# Nanobody variants against NAD(P)H-hydrate epimerase

Target, NAD(P)H-hydrate epimerase: MAAIRHLTSKLAQQIDEELMSASGSQFSLDQLMELAGLACAQTLATVYKNDKYPRVLVCCGPGNQGGDGLVAARHLRMFGYSPSVYMPKPGSKDIYKRLQHQCTVNDIPILNVQPDPIATLKSALDNTDVVLDAIFGFSFQPPIRSPFDAVLRLIKQSKKPVMSVDIPSGWDVEGGNVHDDAESGSKVGLEPDVLISLTAPKEGVRLFQGRHFLGGRFVPGALAERYQLNLPPYPGFDQIVELPRGGKL

Starting nanobody, numbered sequentially along its chain: EVQLLESGGGEVQPGGSLRLSCAASGFTVSKYFVSWYRQAPGKQREWVSTIEFDGRTNYAESVKGRFTISRDNAKNTLYLQMSSLRAEDTAVYYCAKEVMTRSNSEDDTSGNYWGQGTLVTVKP

Here is the predicted structure of the unmutated complex.
């Protein structure tokens, strides 16, 4: 029995390039992000039922990981949740502007972070049932720059349930939560209760102990075979599948 | 080895036109997203235009209707035709091979391959 493959940053990037290139699968970034965000929303809805966890704070980084978060927020709204978007450093590219607009037309608040994004976050966390971490993905490299260093500390201090997209923010993509935060005396990275890996899990989450899902049901069979991904079958029409928890015994 | 070599910069009067070229080697421009960026003195590098591998083009709002991105696949070369130039278009212009990724760092241009740039000066 072959175990699911865990990817290095280099392999994850190689697979993304093949999915999107003219000589590969020719998916657009929009198509992949829509399926990724839907999978994130389905995972959150599977674990955190609306009657107990209606208020979702979606924390978005400035790039494609934040884009996945914006898509997830839109799907969560359509699922009957009450998402809010915290995005202290919005990205400038057309795709991110379109995703922000889509949140607005679906009555999803994008929180005003001026003049003090940290004060905004403190207030938002008080009114939140669960945090969706869409800040950093598999291409993350330290150091964490302001304001995201303080953002990660506040999320950790809040003790709110956290679901992370792809890689928990602040983790080393291959080594896990290994970076020290001299200011707090603990590890930099978030400690989520739930993780969704997209496409395939990365090496850094091999021993993740929370509930772990796979999403991104867009990988062509031939591609998965060439990279020996050993992806599990997705049930029926689901966009997600739950993976075994890591490293137990 | 990926290399990008910009040329065609120079001085121009307001309202004038200029055509930038970017000779690419080490990859096939028609198989990737390729872009122009610019950096004015004292400012951060900003995105100007992208041509996607299927030929679809995108432009920053500040240049839409005045700039046209194109490519010559036989010469493996990217172009930027600039018209109706304004003083605020003065910058070093860079061509880039976009990283095709679902993930990026804090900087959404991290992992791009860059040329050395070519200077465009629009005289007041």
């Amino acid at each position: 029995m072959a175990a699911i493959r865990h990817l290095t940053s280099k392999l994850a990037q190689q697979i993304d390039e093949e999915l999107m290139s003219a000589s590969g699968s020719q998916f657009s970034l929009d198509q992949l992000m829509e399926l990724a965000g839907l999978a994130c929303a389905q995972t959150l809805a599977t674990v955190y039922k609306n009657d107990k966890y209606p208020r979702v704070l979606v924390c978005c980084g400035p790039g494609n990981q934040g884009g996945d978060g914006l898509v997830a927020a839109r799907h969560l709204r359509m699922f009957g949740y009450s998402p809010s978007v915290y995005m202290p450093k919005p990205g400038s590219k057309d795709i991110y502007k379109r995703l922000q607009h889509q949140c607005t037309v679906n009555d999803i608040p994008i929180l005003n972070v001026q003049p003090d994004p940290i004060a905004t976050l403190k207030s938002a966390l008080d009114n939140t049932d669960v945090v969706l971490d869409a800040i950093f993905g598999f291409s993350f490299q330290p150091p964490i720059r302001s304001p995201f260093d303080a953002v990660l500390r506040l999320i950790k201090q809040s003790k709110k349930p956290v679901m992370s997209v792809d890689i928990p923010s602040g983790w080393d993509v291959e080594g896990g939560n290994v970076h020290d935060d001299a200011e707090s005396g603990s590890k930099v990275g978030l400690e989520p209760d739930v993780l969704i890996s997209l496409t395939a899990p990365k090496e850094g989450v091999r021993l993740f102990q929370g509930r772990h899902f796979l999403g991104g049901r867009f990988v062509p069979g031939a591609l998965a075979e060439r990279y020996q991904l050993n992806l599990p079958p997705y049930p029926g029409f689901d966009q997600i599948v739950e993976l075994p928890r890591g490293g137990k015994l | 080895e990926v290399q990008l070599l910009e040329s065609g910069g120079g001085e121009v009067q307001p309202g004038g036109s200029l055509r930038l070229s970017c000779a690419a080697s080490g990859f096939t421009v028609s198989k990737y997203f390729v872009s122009w960026y610019r950096q004015a003195p004292g400012k951060q590098r900003e995105w100007v235009s992208t041509i996607e591998f299927d030929g679809r083009t995108n432009y920053a709002e500040s240049v839409k209707g005045r700039f046209t991105i194109s490519r010559d696949n036989a010469k493996n070369t990217l172009y930027l035709q600039m018209s109706s130039l304004r003083a605020e278009d003065t910058a070093v212009y860079y061509c880039a091979k976009e990283v095709m990724t679902r993930s990026n760092s804090e900087d959404d241009t991290s992992g791009n391959y860059w040329g050395q740039g070519t200077l465009v000066t629009v005289k007041p």

All structures and binding outcomes here are computed predictions, with no experiment behind them.

## 1. S103->L

Binder S103, in CDR3, hydrogen-bonds to target F138 and S139. Is the S103->L variant expected to keep, gain or lose binding?

Result: It is likely to lose binding, so the starting design remains the running best. No reliable bound structure emerges, although losing serine's hydroxyl is a plausible cause.

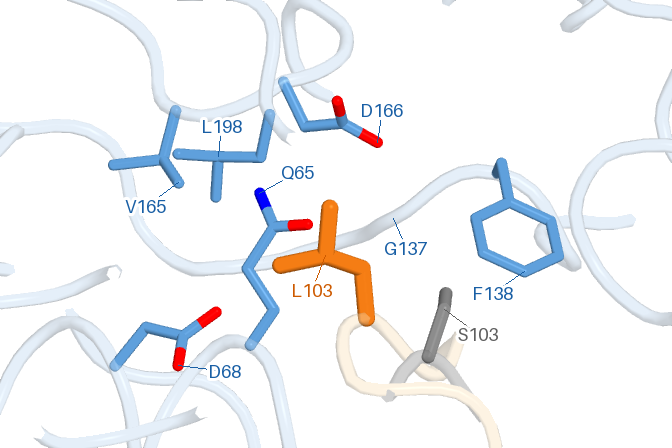
S103->L is shown with the old side chain gray, the new one orange, and target residues including Q65, D68 and F138 blue. The close-ups each come from a single predicted structure, whose polar contacts are dashed; some don't hold up in repeat predictions, and the text doesn't count them.

## 2. E106->M

In CDR3, E106 rests against target F136 and R145, hydrogen-bonding to the latter's backbone. How does E106->M alter recognition of the target?

Result: Predicted recognition is about unchanged, and the mutation is left out. Methionine keeps both neighbours and adds target F148, perhaps offsetting the lost hydrogen bond.

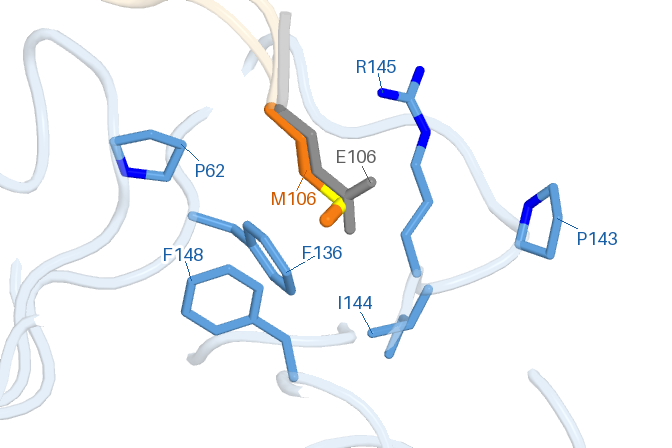
E106->M is shown with target F136, R145 and F148.

## 3. E106->N

Binder E106 still lies against target F136 and R145. Is E106->N worth synthesizing for tighter binding?

Result: Yes, it is predicted to bind better and becomes the running best. Asparagine contacts target F140 and Q141 instead, hydrogen-bonding to the Q141 backbone. Since neutral methionine brings no gain, shorter reach may matter more than removing the charge.

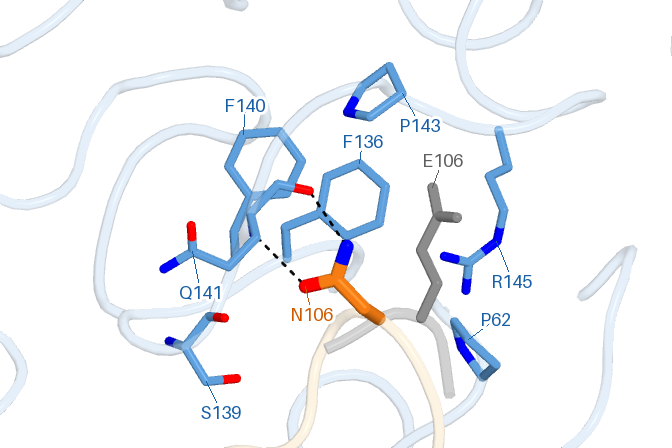
E106->N is shown with target F136, F140, Q141 and R145.

## 4. E98->Y

E98, in CDR3, forms a salt bridge with target K93. Which way does affinity move with E98->Y?

Result: Sharply downward in the prediction, so E98 stays. Tyrosine cannot supply the charge pairing, which may explain the drop, but the modelled complex is too uncertain to show new contacts.

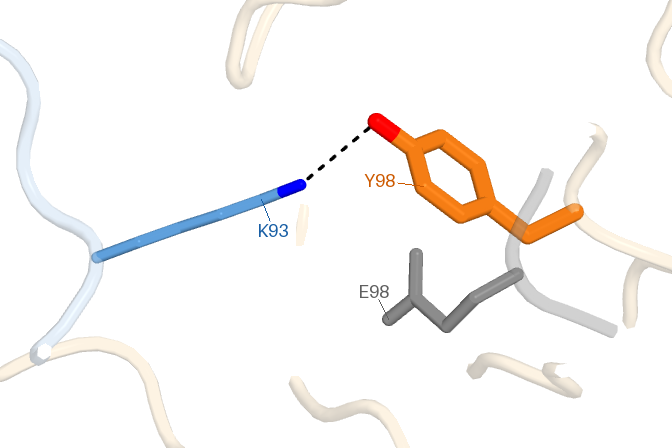
E98->Y is shown with target K93.

## 5. S103->K

Binder S103 hydrogen-bonds to target F138 and S139. Should S103->K keep, gain or lose binding?

Result: It is expected to lose binding and is dropped. Lysine touches target F138 without those hydrogen bonds, and bonds to target Q13 and E17 disappear elsewhere. Together with leucine, this suggests the site prefers a small polar residue.

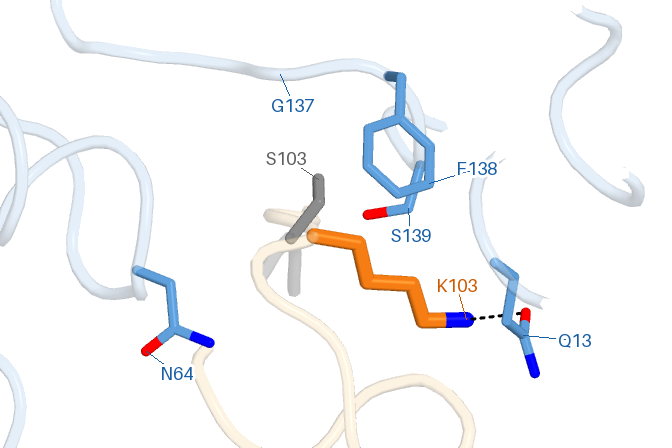
S103->K is shown with target G137, F138 and S139.

## 6. R102->Y

In CDR3, R102 forms a salt bridge with target D16, hydrogen-bonds to T199, touches L32 and F218, and lies near K202. How does R102->Y alter recognition?

Result: Predicted recognition improves, making this the running best. Tyrosine gives up the salt bridge but adds packing against target A36 and L198 and still bonds to T199. The ring probably suits this largely nonpolar pocket while avoiding repulsion from target K202.

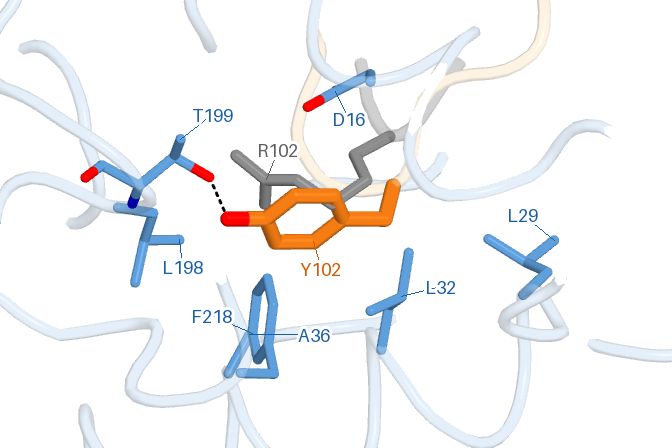
R102->Y is shown with target D16, L32, A36, L198, T199 and F218.

## 7. N58->D

N58, in CDR2, sits against target D94. Is N58->D worth making for tighter binding?

Result: No, it is predicted to bind worse, so N58 stays. Aspartate gains a hydrogen bond to the target D94 backbone, but the neighbouring negative charges probably repel. Binder Y37 also loses its bond to target K93.

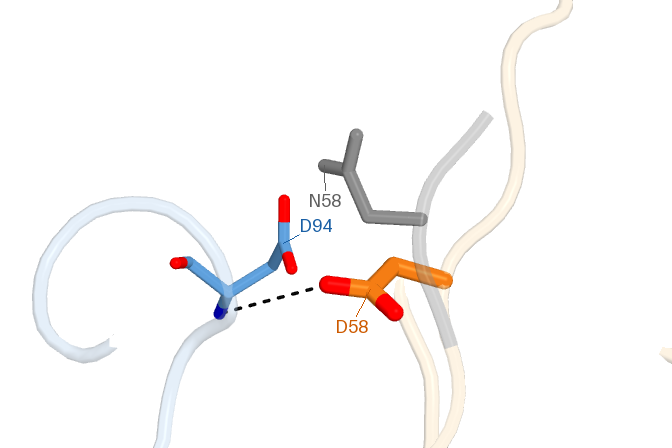
N58->D is shown with target D94.

## 8. F33->Y

F33, in CDR1, leans on target M20. In which direction does F33->Y move affinity?

Result: Upward, as modelled, and the mutation joins the running best. Tyrosine hydrogen-bonds to the target L29 backbone, while binder K97 regains a salt bridge with target E17. The added hydroxyl probably anchors the ring.

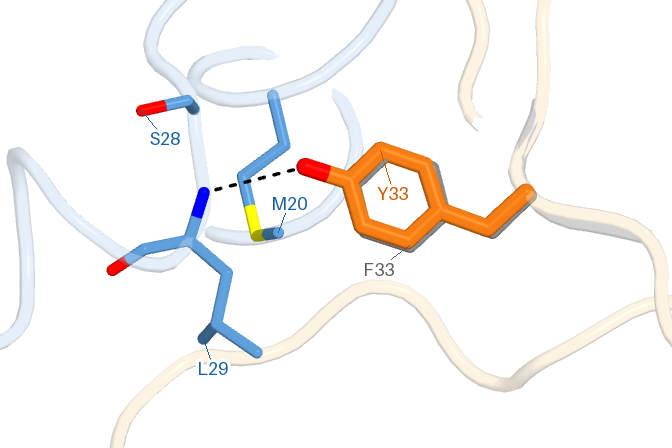
F33->Y is shown with target M20, S28 and L29.

## 9. Y102->R

Binder Y102 nestles among target D16, L32, A36, L198 and F218 and bonds to T199. Would the reversion Y102->R keep, gain or lose binding?

Result: A loss is predicted, so tyrosine stays. Arginine restores the salt bridge with target D16, but packing against A36 and L198 goes, as does binder Y33's bond to target L29. Those losses and a positive charge near target K202 seem to outweigh the bridge.

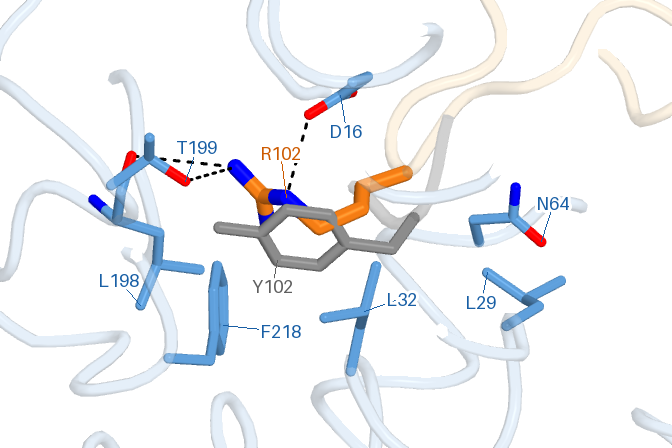
Y102->R is shown with target D16, L32, L198, T199 and F218.

## 10. M100->V

M100, in CDR3, touches target E17 and M20 and shares a backbone hydrogen bond with E17. What does M100->V do to recognition?

Result: Modelled recognition worsens, and methionine is retained. Valine contacts target M20 and L29 but leaves E17, and binder T101 loses its bond to target D16. The short, branched side chain may shift the loop.

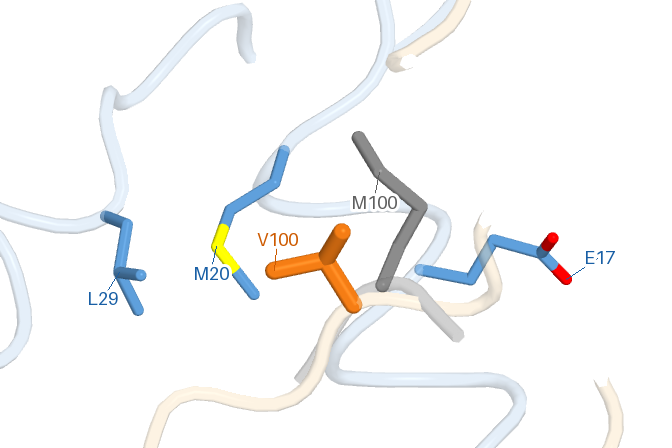
M100->V is shown with target E17, M20 and L29.

## 11. T101->V

T101, in CDR3, hydrogen-bonds to target D16, touches F138, and bonds through its backbone to N64. Does T101->V merit synthesis for tighter binding?

Result: No, weaker binding is expected, so T101 stays. Valine preserves the packing and backbone bond and also touches target Q13, but cannot hydrogen-bond to D16. With the shapes so similar, the missing hydroxyl is the likely cause.

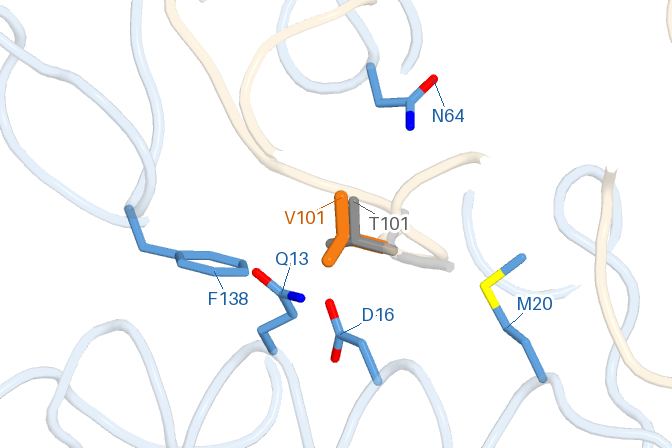
T101->V is shown with target Q13, D16, N64 and F138.

## 12. Y32->F

Y32, in CDR1, lies against target E17. Where does affinity go with Y32->F?

Result: Predicted affinity stays about put, and the running best stands. Phenylalanine holds the same contact, suggesting this hydroxyl is dispensable, although binder D108 loses touch with target K93.

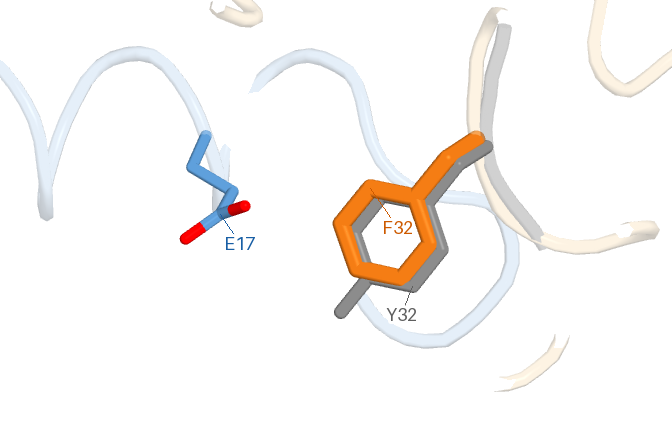
Y32->F is shown with target E17.

## 13. Y33->H

Binder Y33 hydrogen-bonds to the target L29 backbone. Is Y33->H likely to keep, gain or lose binding?

Result: It is predicted to lose binding and is discarded. Histidine only grazes target M20 and is probably too short to reach the L29 backbone.

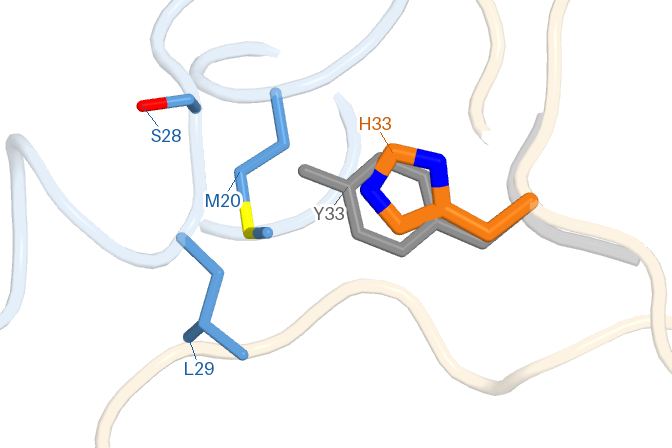
Y33->H is shown with target M20, S28 and L29.

## 14. S105->G

S105, in CDR3, contacts target F136, G137 and F140 and hydrogen-bonds to S139 and F140. How does S105->G affect recognition?

Result: Computed recognition is essentially unchanged, and serine stays. Glycine keeps only the backbone bond to target S139, and binder K97 loses its bridge to target E17. The contacts do not explain why this costs so little.

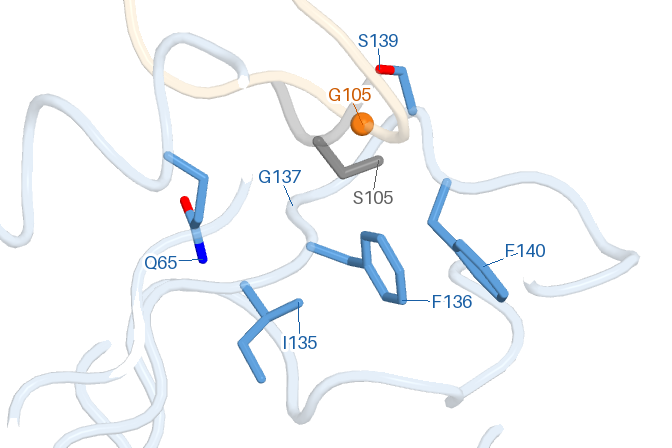
S105->G is shown with target F136, G137, S139 and F140.

## 15. N106->D

Binder N106 now only brushes target G63, S139, F140 and Q141. Is N106->D worth synthesizing for tighter binding?

Result: Probably not; predicted binding is about the same, so N106 remains. Aspartate settles against target F136. Its similar size fits the idea that length matters more than charge here.

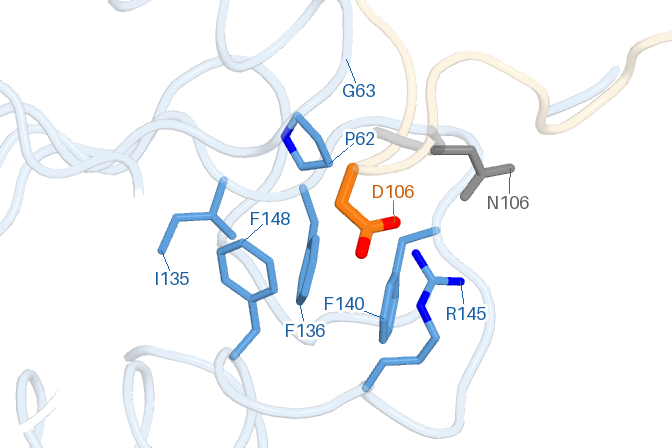
N106->D is shown with target G63, F136 and F140.

## 16. K31->D

K31, in CDR1, rests on target A22 and S23. Which way does K31->D shift affinity?

Result: Upward in the prediction, giving a new running best. D31 hydrogen-bonds to the side chain and backbone of target S23 and pairs backbone to backbone with A22. A short hydrogen-bond acceptor seems to suit this target loop.

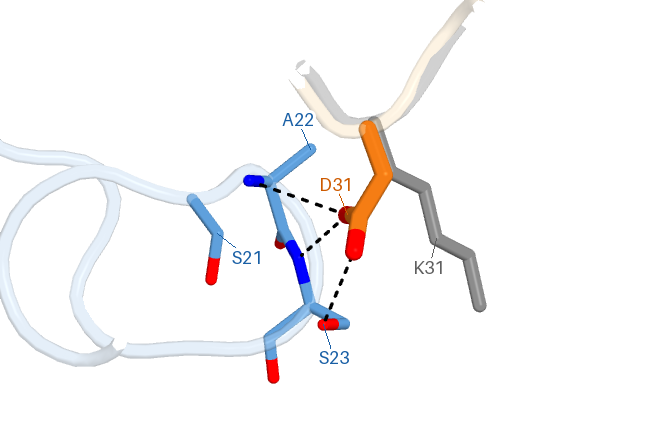
K31->D is shown with target S21, A22 and S23.

## 17. Y102->W

Binder Y102 occupies the pocket lined by target D16, L32, A36, L198 and F218, hydrogen-bonding to T199. Is Y102->W expected to keep, gain or lose binding?

Result: It is expected to lose binding, so Y102 stays. Tryptophan adds contact with target M20 and bonds to D16, but no longer to T199. Binder S103 and N104 lose bonds to target D68 and Q65, respectively, suggesting the larger ring displaces the loop.

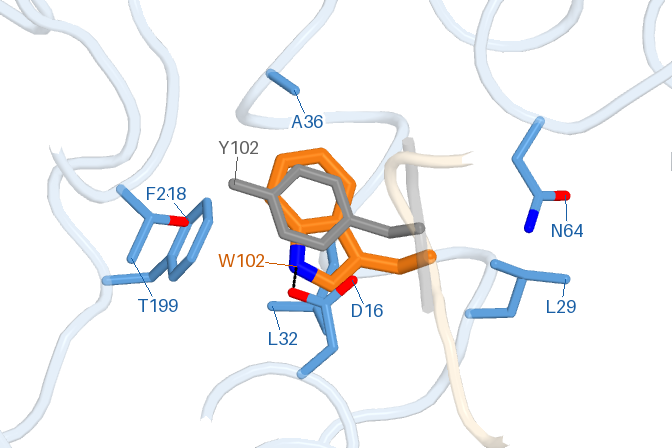
Y102->W is shown with target D16, L32, A36, T199 and F218.

## The best design and what the target favors

The best design carries K31->D/F33->Y/R102->Y/E106->N. It is predicted to bind far better than the start, with a confidently modelled interface.

Final sequence: EVQLLESGGGEVQPGGSLRLSCAASGFTVSDYYVSWYRQAPGKQREWVSTIEFDGRTNYAESVKGRFTISRDNAKNTLYLQMSSLRAEDTAVYYCAKEVMTYSNSNDDTSGNYWGQGTLVTVKP

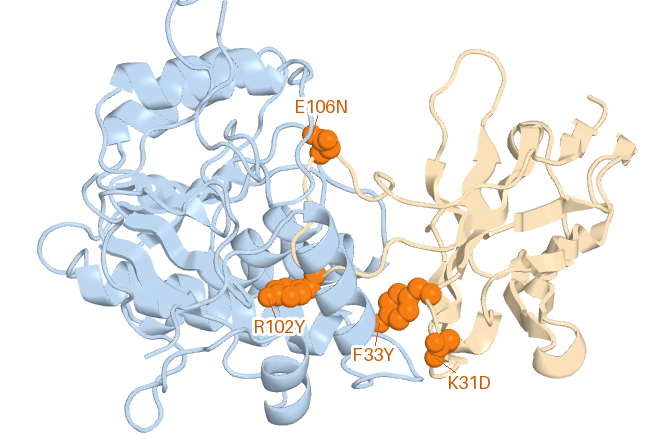
The final complex shows the target in pale blue and the binder in pale orange, with changed side chains as orange spheres.

The predictions favor an interface carried mainly by CDR3. At binder position 102, tyrosine is preferred to arginine or tryptophan, apparently because it both fits the nonpolar pocket and bonds to target T199. Nearby, they favor acidic E98 facing target K93, flexible M100 against target E17 and M20, and small hydroxyl-bearing residues at 101 and 103, which in the final model bond to target D16 and to Q65 and D68, respectively. Position 106 does best with a short polar side chain, neutral or acidic.

In CDR1, the predictions favor aspartate at 31 for target S23 and tyrosine at 33 to reach the target L29 backbone. Binder positions 32 and 105 tolerate phenylalanine and glycine, respectively, without benefit. The changes to avoid are replacing the acid at 98 with tyrosine, putting valine at 100 or 101, adding bulk at 103, and placing a negative charge at 58 beside target D94.